The target is a phage-associated protein of the BcepMu gp16 family.

Target sequence: MPNSTINEQARREAREALERKGQTAKDFAEKHQLNPSTVYAVLSGQSQCRRGEAHRAAVLLGIKDGVIAQ

Starting antibody Fv, with VH and VL each numbered sequentially: VH: QVQLVQSGAEVKKPGASVKVSCKAFGYTFTGYEMHWVRQAPGQGLEWVGWIEADDGDTNYAQKFQGRVTMTRDTSISTAYMELSRLRSDDTAVYYCARDLIYSLLYKYLAYWGQGTMVTVSS VL: DIQMTQSPSSVSASVGDRVTIACRASQSGDLRVNWYQQRPGKAPQLLIYANSFLASGVPSRFSGSGSGTDFTLTINSLQPEDFATYYCQQGSYNPLTFGGGTKLEIK

Folding the sequences together gives this model.
Amino acid sequence: MPNSTINEQARREAREALERKGQTAKDFAEKHQLNPSTVYAVLSGQSQCRRGEAHRAAVLLGIKDGVIAQ
Amino acid sequence: QVQLVQSGAEVKKPGASVKVSCKAFGYTFTGYEMHWVRQAPGQGLEWVGWIEADDGDTNYAQKFQGRVTMTRDTSISTAYMELSRLRSDDTAVYYCARDLIYSLLYKYLAYWGQGTMVTVSS
Amino acid sequence: DIQMTQSPSSVSASVGDRVTIACRASQSGDLRVNWYQQRPGKAPQLLIYANSFLASGVPSRFSGSGSGTDFTLTINSLQPEDFATYYCQQGSYNPLTFGGGTKLEIK
Repeated sequence: MPNSTINEQARREAREALERKGQTAKDFAEKHQLNPSTVYAVLSGQSQCRRGEAHRAAVLLGIKDGVIAQ
Repeated sequence: QVQLVQSGAEVKKPGASVKVSCKAFGYTFTGYEMHWVRQAPGQGLEWVGWIEADDGDTNYAQKFQGRVTMTRDTSISTAYMELSRLRSDDTAVYYCARDLIYSLLYKYLAYWGQGTMVTVSS
Repeated sequence: DIQMTQSPSSVSASVGDRVTIACRASQSGDLRVNWYQQRPGKAPQLLIYANSFLASGVPSRFSGSGSGTDFTLTINSLQPEDFATYYCQQGSYNPLTFGGGTKLEIK
């Protein structure tokens, strides 16, 4: 029973966590070698985060459960 | 291959301070947080706080705020926890632990050091 | 703070039995609950993370489930090496908090 469903509460928590750190989505993207537009799309709910970079971004943001290939 | 190796046991008197080290091997140290968890003899686990290895940002459990300081030295991949104004009820094994994966929101403590016994007795 | 109430505090069971350990959170939320095994004199080992994911190298007889405030660890076909203390832990909100532990004794 995987718990990989994208959750709006988790997206809101992630946005608030970045805000508390004074860290922009762009800063987060640069830290984790992600495209900033991908991080924006994941945080806004525009991406379903099924595969690739969007999946990686969602897992790093804590929005989605999963494993990241390095 | 991830390995966390902690400093040796310490015996302290009440009012003193202790600084425990945790040296990291087998991964990019700055990519993760380091957590500290303690366990008093015969008791359960208690989270002390974490430090982000890359920028040194910390988050402490309120119980320890003002008495704990977590630091790191990225040049030697080592995290430190210093606890001041020690009391007898600070006697515990102190563990460092790293998350399974980095996550901004959710913490899964997968890799643990061997523990450091700190005994506080008068 | 979210308290994790773990039950039972101890359990005695035979090899081959199925054992279920419960953990209840004091508040609901988007909780990610982890389960750890700790053998005497050793550091905890992660068994289950994020409610139901099995950690690497952990035998499939271990499983986790739950949502909301109610979470369980199940050990199917108990083995002698499963004698240990088990802790749940919520990994979602600071301060991270653990249950009080369940000591599993083999009859």

All structures and outcomes here come from computational prediction, not from measurement.

## Round 1: VH E33→Y

VH E33, in CDR-H1, makes no consistent contact with the target. Does E33→Y leave the antibody binding better or worse than the starting design?

Better, by prediction, and this variant becomes the running best. Y33 has no consistent contact either, but VH D57 gains a salt bridge with target K21. The benefit may be indirect, perhaps through the positioning of CDR-H2.

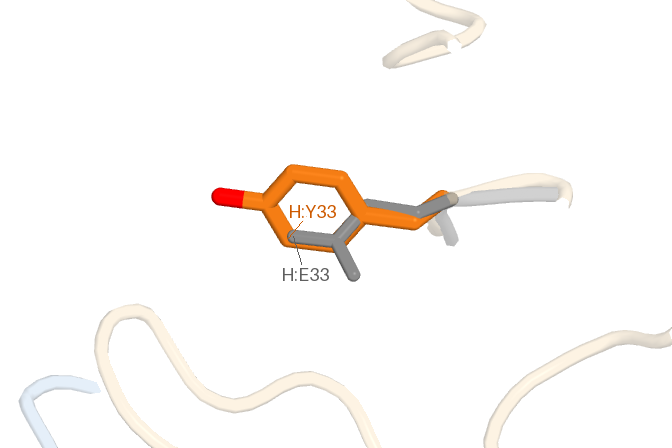
VH E33→Y, with the old side chain in gray and the new in orange; target residues, blue in close-ups, are too distant to appear here. Throughout, dashed lines are the polar contacts of just the one model drawn; the text counts only contacts that most of the models share.

## Round 2: VH L105→T

VH L105, in CDR-H3, rests against target E13, A14 and G62. With L105→T, would you call the result a stronger or weaker binder?

Stronger, as modelled, so the change is kept. T105 still touches target A14 and adds a hydrogen bond to the backbone of target L61, while VH L104 loses its contact with A14. The new bond plausibly outweighs the lost packing.

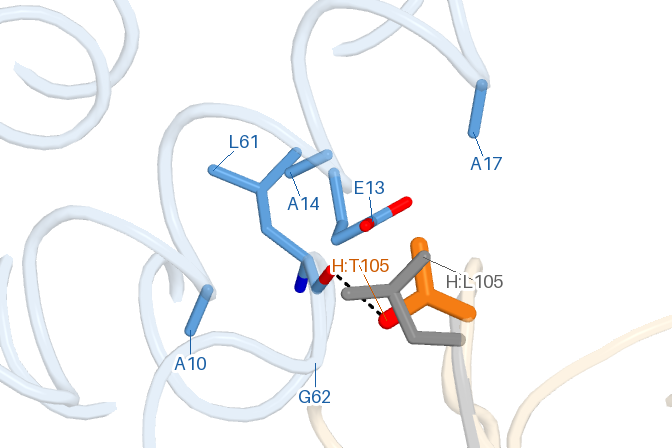
VH L105→T beside target E13, A14, L61 and G62.

## Round 3: VH D57→I

VH D57, in CDR-H2, forms a salt bridge with target K21. Does D57→I leave binding intact?

No, it impairs predicted binding, and D57 stays. Isoleucine lies against target K21 but cannot pair with its charge, which probably explains the loss. Elsewhere, VH L104 regains target A14 and VL D30 loses touch with target Q9.

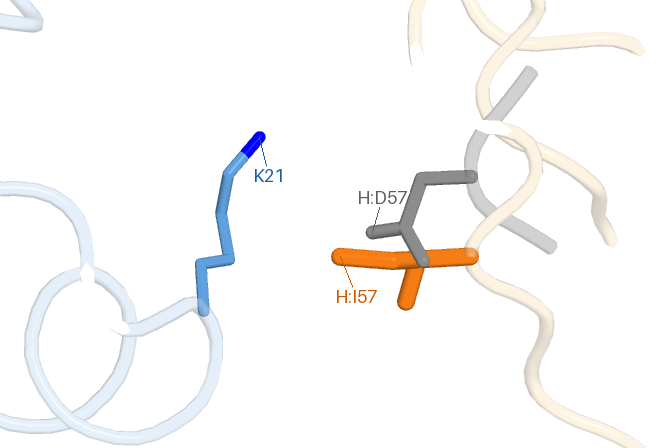
VH D57→I beside target K21.

## Round 4: VH Y106→R

In the running best, VH Y106 of CDR-H3 only grazes target D65. Does Y106→R strengthen the antibody's hold on the target?

Yes, predicted binding strengthens greatly, and the change is carried forward. R106 forms a salt bridge with target E13 and lies against target G62. A long, positive side chain seems well suited to this acidic spot, even though VL D30 now sits near the like charge of E13.

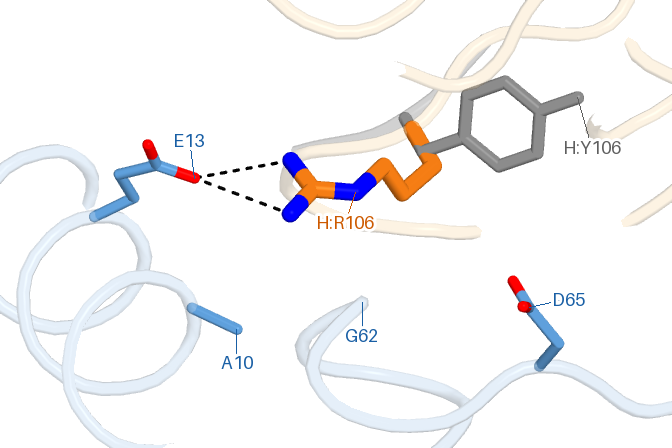
VH Y106→R with target A10, E13, G62 and D65.

## Round 5: VL F53→H

VL F53, in CDR-L2, leans on target D65. Gain, loss or no change from F53→H?

No real change is predicted, so the running best stands. Histidine only brushes D65, while VH Y108 gains a hydrogen bond to it and VH D57 loses a salt bridge with target R20. Close packing by this ring appears dispensable.

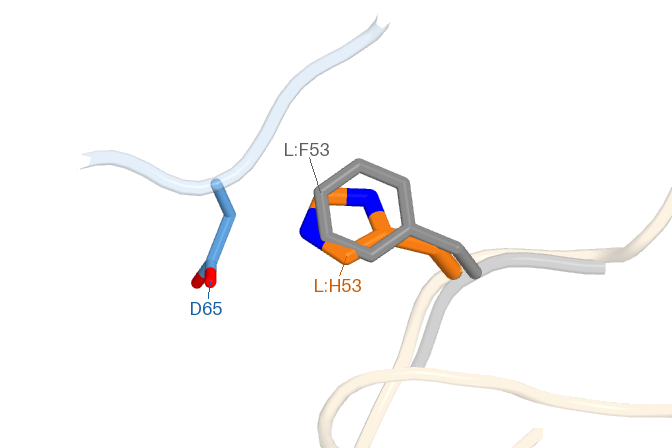
VL F53→H beside target D65.

## Round 6: VL Y93→D

VL Y93, in CDR-L3, hydrogen-bonds to target Q9 and E13 and rests against the latter. Is binding better or worse than the running best after Y93→D?

Neither; computed binding looks about equal, and Y93 stays. Aspartate makes no lasting contact with the target, which suggests that the tyrosine's bonds add little. Exposed polar groups can often bond to water just as well.

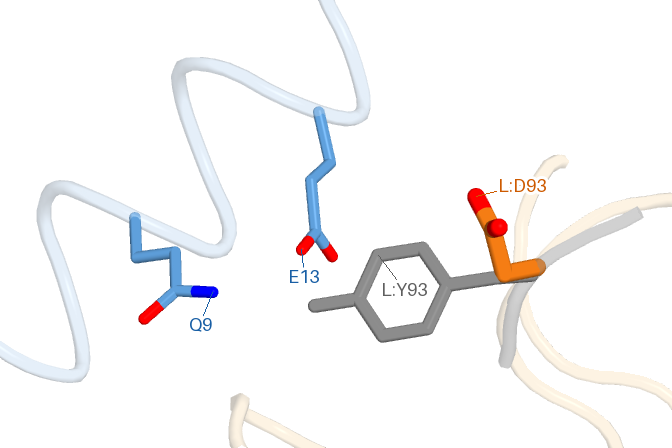
VL Y93→D with target Q9 and E13.

## Round 7: VL Y49→T

VL Y49, a framework residue, just reaches target V67. Would Y49→T make a stronger or weaker binder?

Neither; the prediction is comparable to before, and the change is set aside. T49 skims target I68, and VL F53 moves from target D65 to I68. VH I101 meets target V67, VH Y108 bonds to D65, and VH D57 loses target R20. These shifts may offset one another.

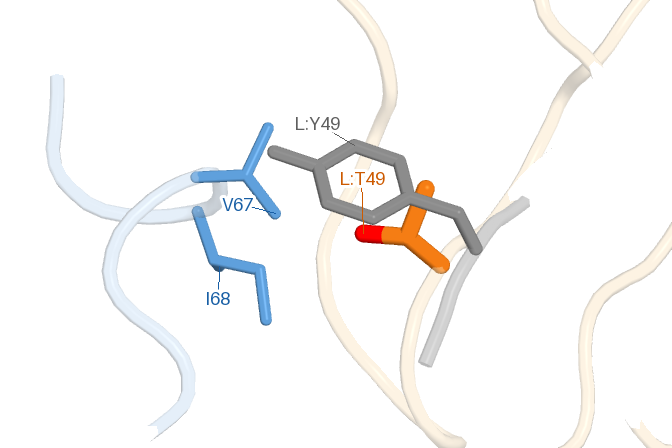
VL Y49→T near target V67 and I68.

## Round 8: VH E52→W

VH E52, in CDR-H2, makes salt bridges with both target K21 and K31. Does binding come through E52→W intact?

No, modelled binding suffers, so E52 remains. Tryptophan lies against K31, but both bridges are gone, as is the one from VH D57 to target R20. A bulky neutral ring is probably a poor substitute for an acid serving two lysines.

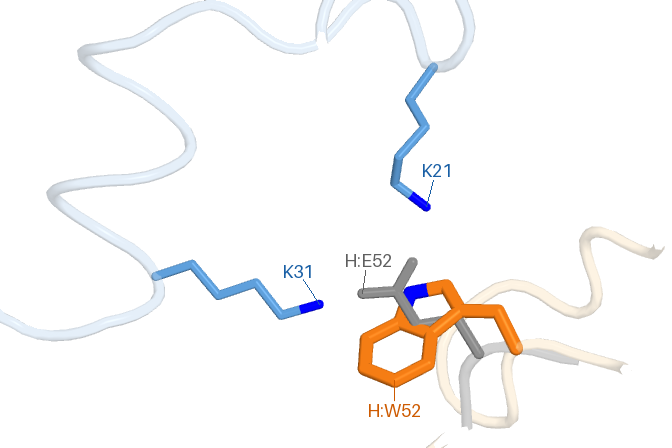
VH E52→W with target K21 and K31.

## Round 9: VL R32→L

VL R32, in CDR-L1, presses against target D65 and forms a salt bridge with it. Does R32→L tighten the antibody's grip?

No, predicted binding gets weaker, and R32 stays. Leucine hardly reaches D65, and VH R106 switches its salt bridge from target E13 to D65. VH T105 also loses target A14, and VH D57 loses target R20. The likely cost is that one arginine is left to serve two acids.

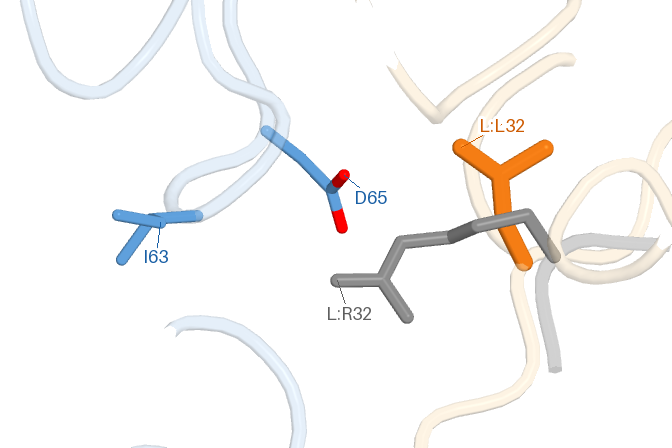
VL R32→L near target I63 and D65.

## Round 10: VH A110→K

VH A110, in CDR-H3, has no stable contact with the target. Does A110→K bring a gain, a loss or no change?

No change to speak of in the prediction, and the running best holds. Lysine finds no target partner either, and VH D57 loses its bridge to target R20. Extra positive charge apparently does little without an acid to pair with.

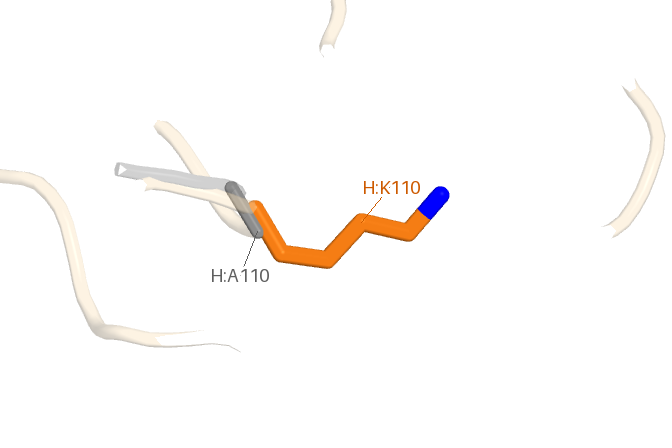
VH A110→K, with no target residue near enough to draw.

## Round 11: VL Y93→F

VL Y93 touches target E13 and hydrogen-bonds to both it and target Q9. Does Y93→F leave binding better or worse than the running best?

Neither; the two are modelled as about equal, and tyrosine is retained. Phenylalanine keeps the contact with E13 but, lacking the hydroxyl, loses both bonds. Together with Y93→D, this suggests that the position contributes little.

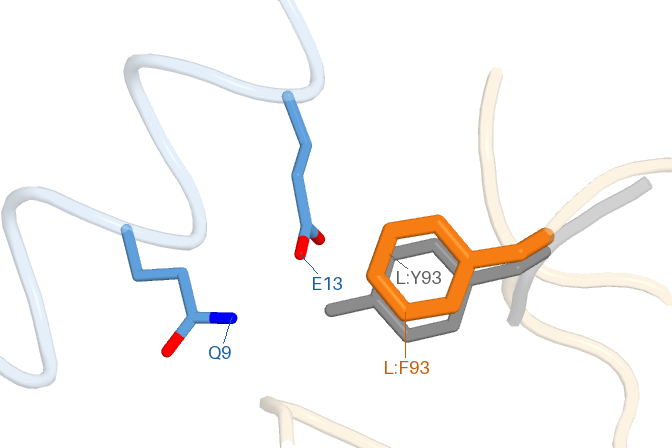
VL Y93→F with target Q9 and E13.

## Round 12: VH D54→Q

VH D54, in CDR-H2, sits against target K31 in a salt bridge. If D54→Q is made, would you expect a stronger or weaker binder?

Neither; computed binding is comparable, and D54 stays. Glutamine still lies against K31 and hydrogen-bonds to it, while VH D57 loses target R20. A neutral polar partner may suffice because VH E52 also pairs with this lysine.

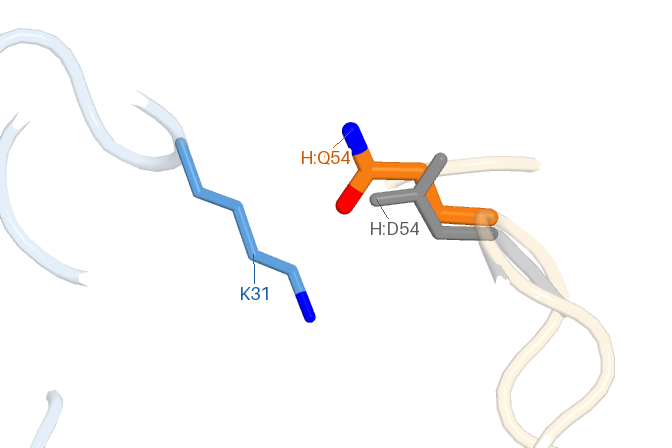
VH D54→Q beside target K31.

## Round 13: VH D57→E

In the running best, VH D57 forms salt bridges with target R20 and K21 and rests against K21. Does D57→E preserve binding?

Yes, predicted binding is essentially untouched, and the running best is unchanged. Glutamate keeps only the bridge to K21. Set beside D57→I, this suggests that negative charge near K21 matters more than side-chain length or the link to R20.

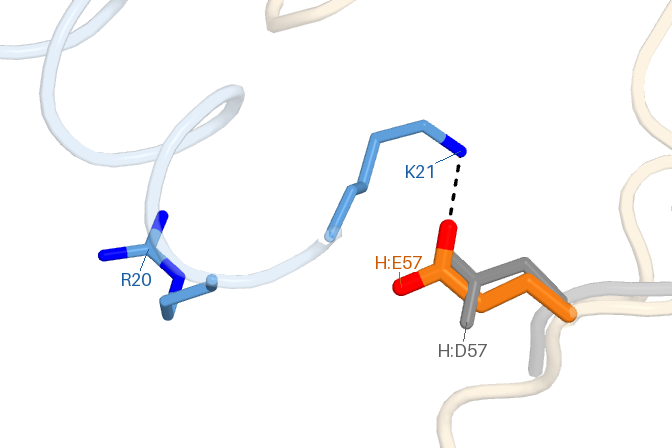
VH D57→E with target R20 and K21.

## Round 14: VH L104→Y

VH L104, in CDR-H3, nestles among target A17, L18, F28 and L61, and its backbone hydrogen-bonds to that of target L60. Does L104→Y strengthen the hold on the target?

No, modelled binding becomes far weaker, and L104 stays. Tyrosine keeps those contacts, reaches target K21, and hydrogen-bonds to target Q23 and the A17 backbone. VH Y108 also bonds to target D65. However, VH Y102, T105 and D57 lose target F28, A14 and R20, respectively. The larger, more polar ring probably crowds a hydrophobic pocket and displaces its neighbours.

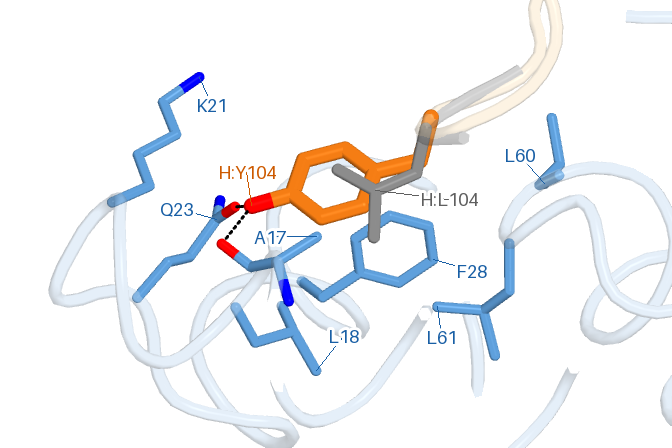
VH L104→Y among target A17, L18, K21, Q23, F28, L60 and L61.

## Round 15: VL F53→R

VL F53 lies against the acidic target D65. Gain, loss or no change from F53→R?

No appreciable change is predicted, and F53 remains. Arginine touches D65 without forming a salt bridge, VH Y108 gains a hydrogen bond to D65, and VH D57 loses target R20. As with histidine, the position seems tolerant, perhaps because VL R32 already pairs with that acid.

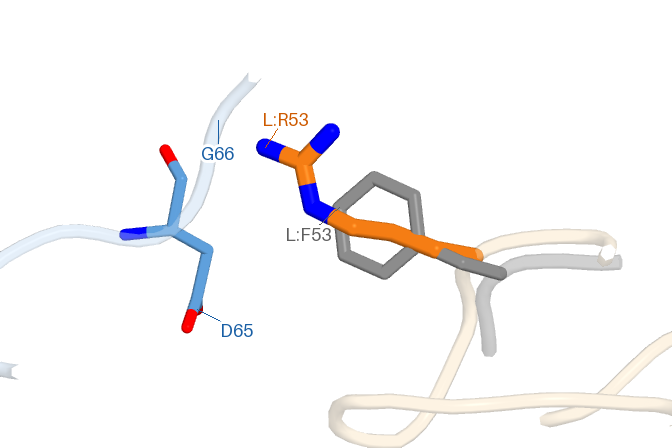
VL F53→R near target D65 and G66.

## The overall best

The best design is the one from round 4. It carries VH E33→Y, L105→T and Y106→R, and is predicted to bind far better than the start, with a confidently modelled interface.

Its sequence: VH: QVQLVQSGAEVKKPGASVKVSCKAFGYTFTGYYMHWVRQAPGQGLEWVGWIEADDGDTNYAQKFQGRVTMTRDTSISTAYMELSRLRSDDTAVYYCARDLIYSLTRKYLAYWGQGTMVTVSS VL: DIQMTQSPSSVSASVGDRVTIACRASQSGDLRVNWYQQRPGKAPQLLIYANSFLASGVPSRFSGSGSGTDFTLTINSLQPEDFATYYCQQGSYNPLTFGGGTKLEIK

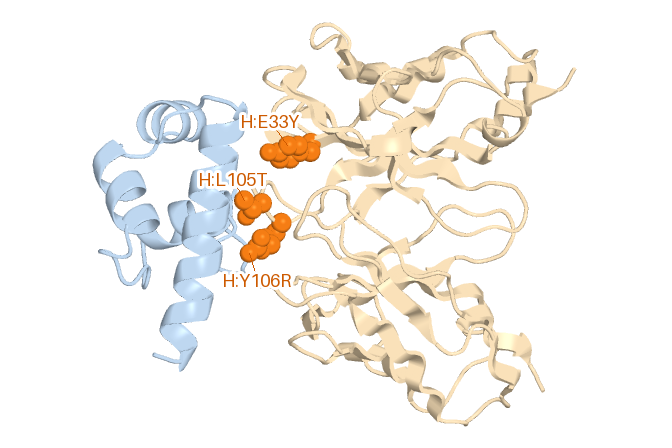
The whole final complex, with the target in pale blue, the antibody in pale orange and the side chains that differ from the start as orange spheres.

## What this target wants

The predictions favor a hydrophobic centre flanked by matched charges. At the centre, VH L104 fits among target A17, L18, F28 and L61, where leucine does far better than tyrosine. VH Y102, which is never varied, covers target F28, H32 and L60. VH 105 favors a small polar threonine that bonds to the target backbone.

On one flank, the predictions favor acids at VH 52 and 57 facing target K21, with VH E52 also reaching target K31. On the other, they favor arginines at VH 106 and VL 32 for target E13 and D65, respectively. Tyrosine is preferred to glutamate at VH 33, though no direct contact explains why.

VL 49, 53 and 93 and VH 54 and 110 tolerate the changes tried, without predicted gain. The changes to avoid are those that swap a key charge for a hydrophobic side chain or put a bulky polar ring at VH 104, even when it adds contacts.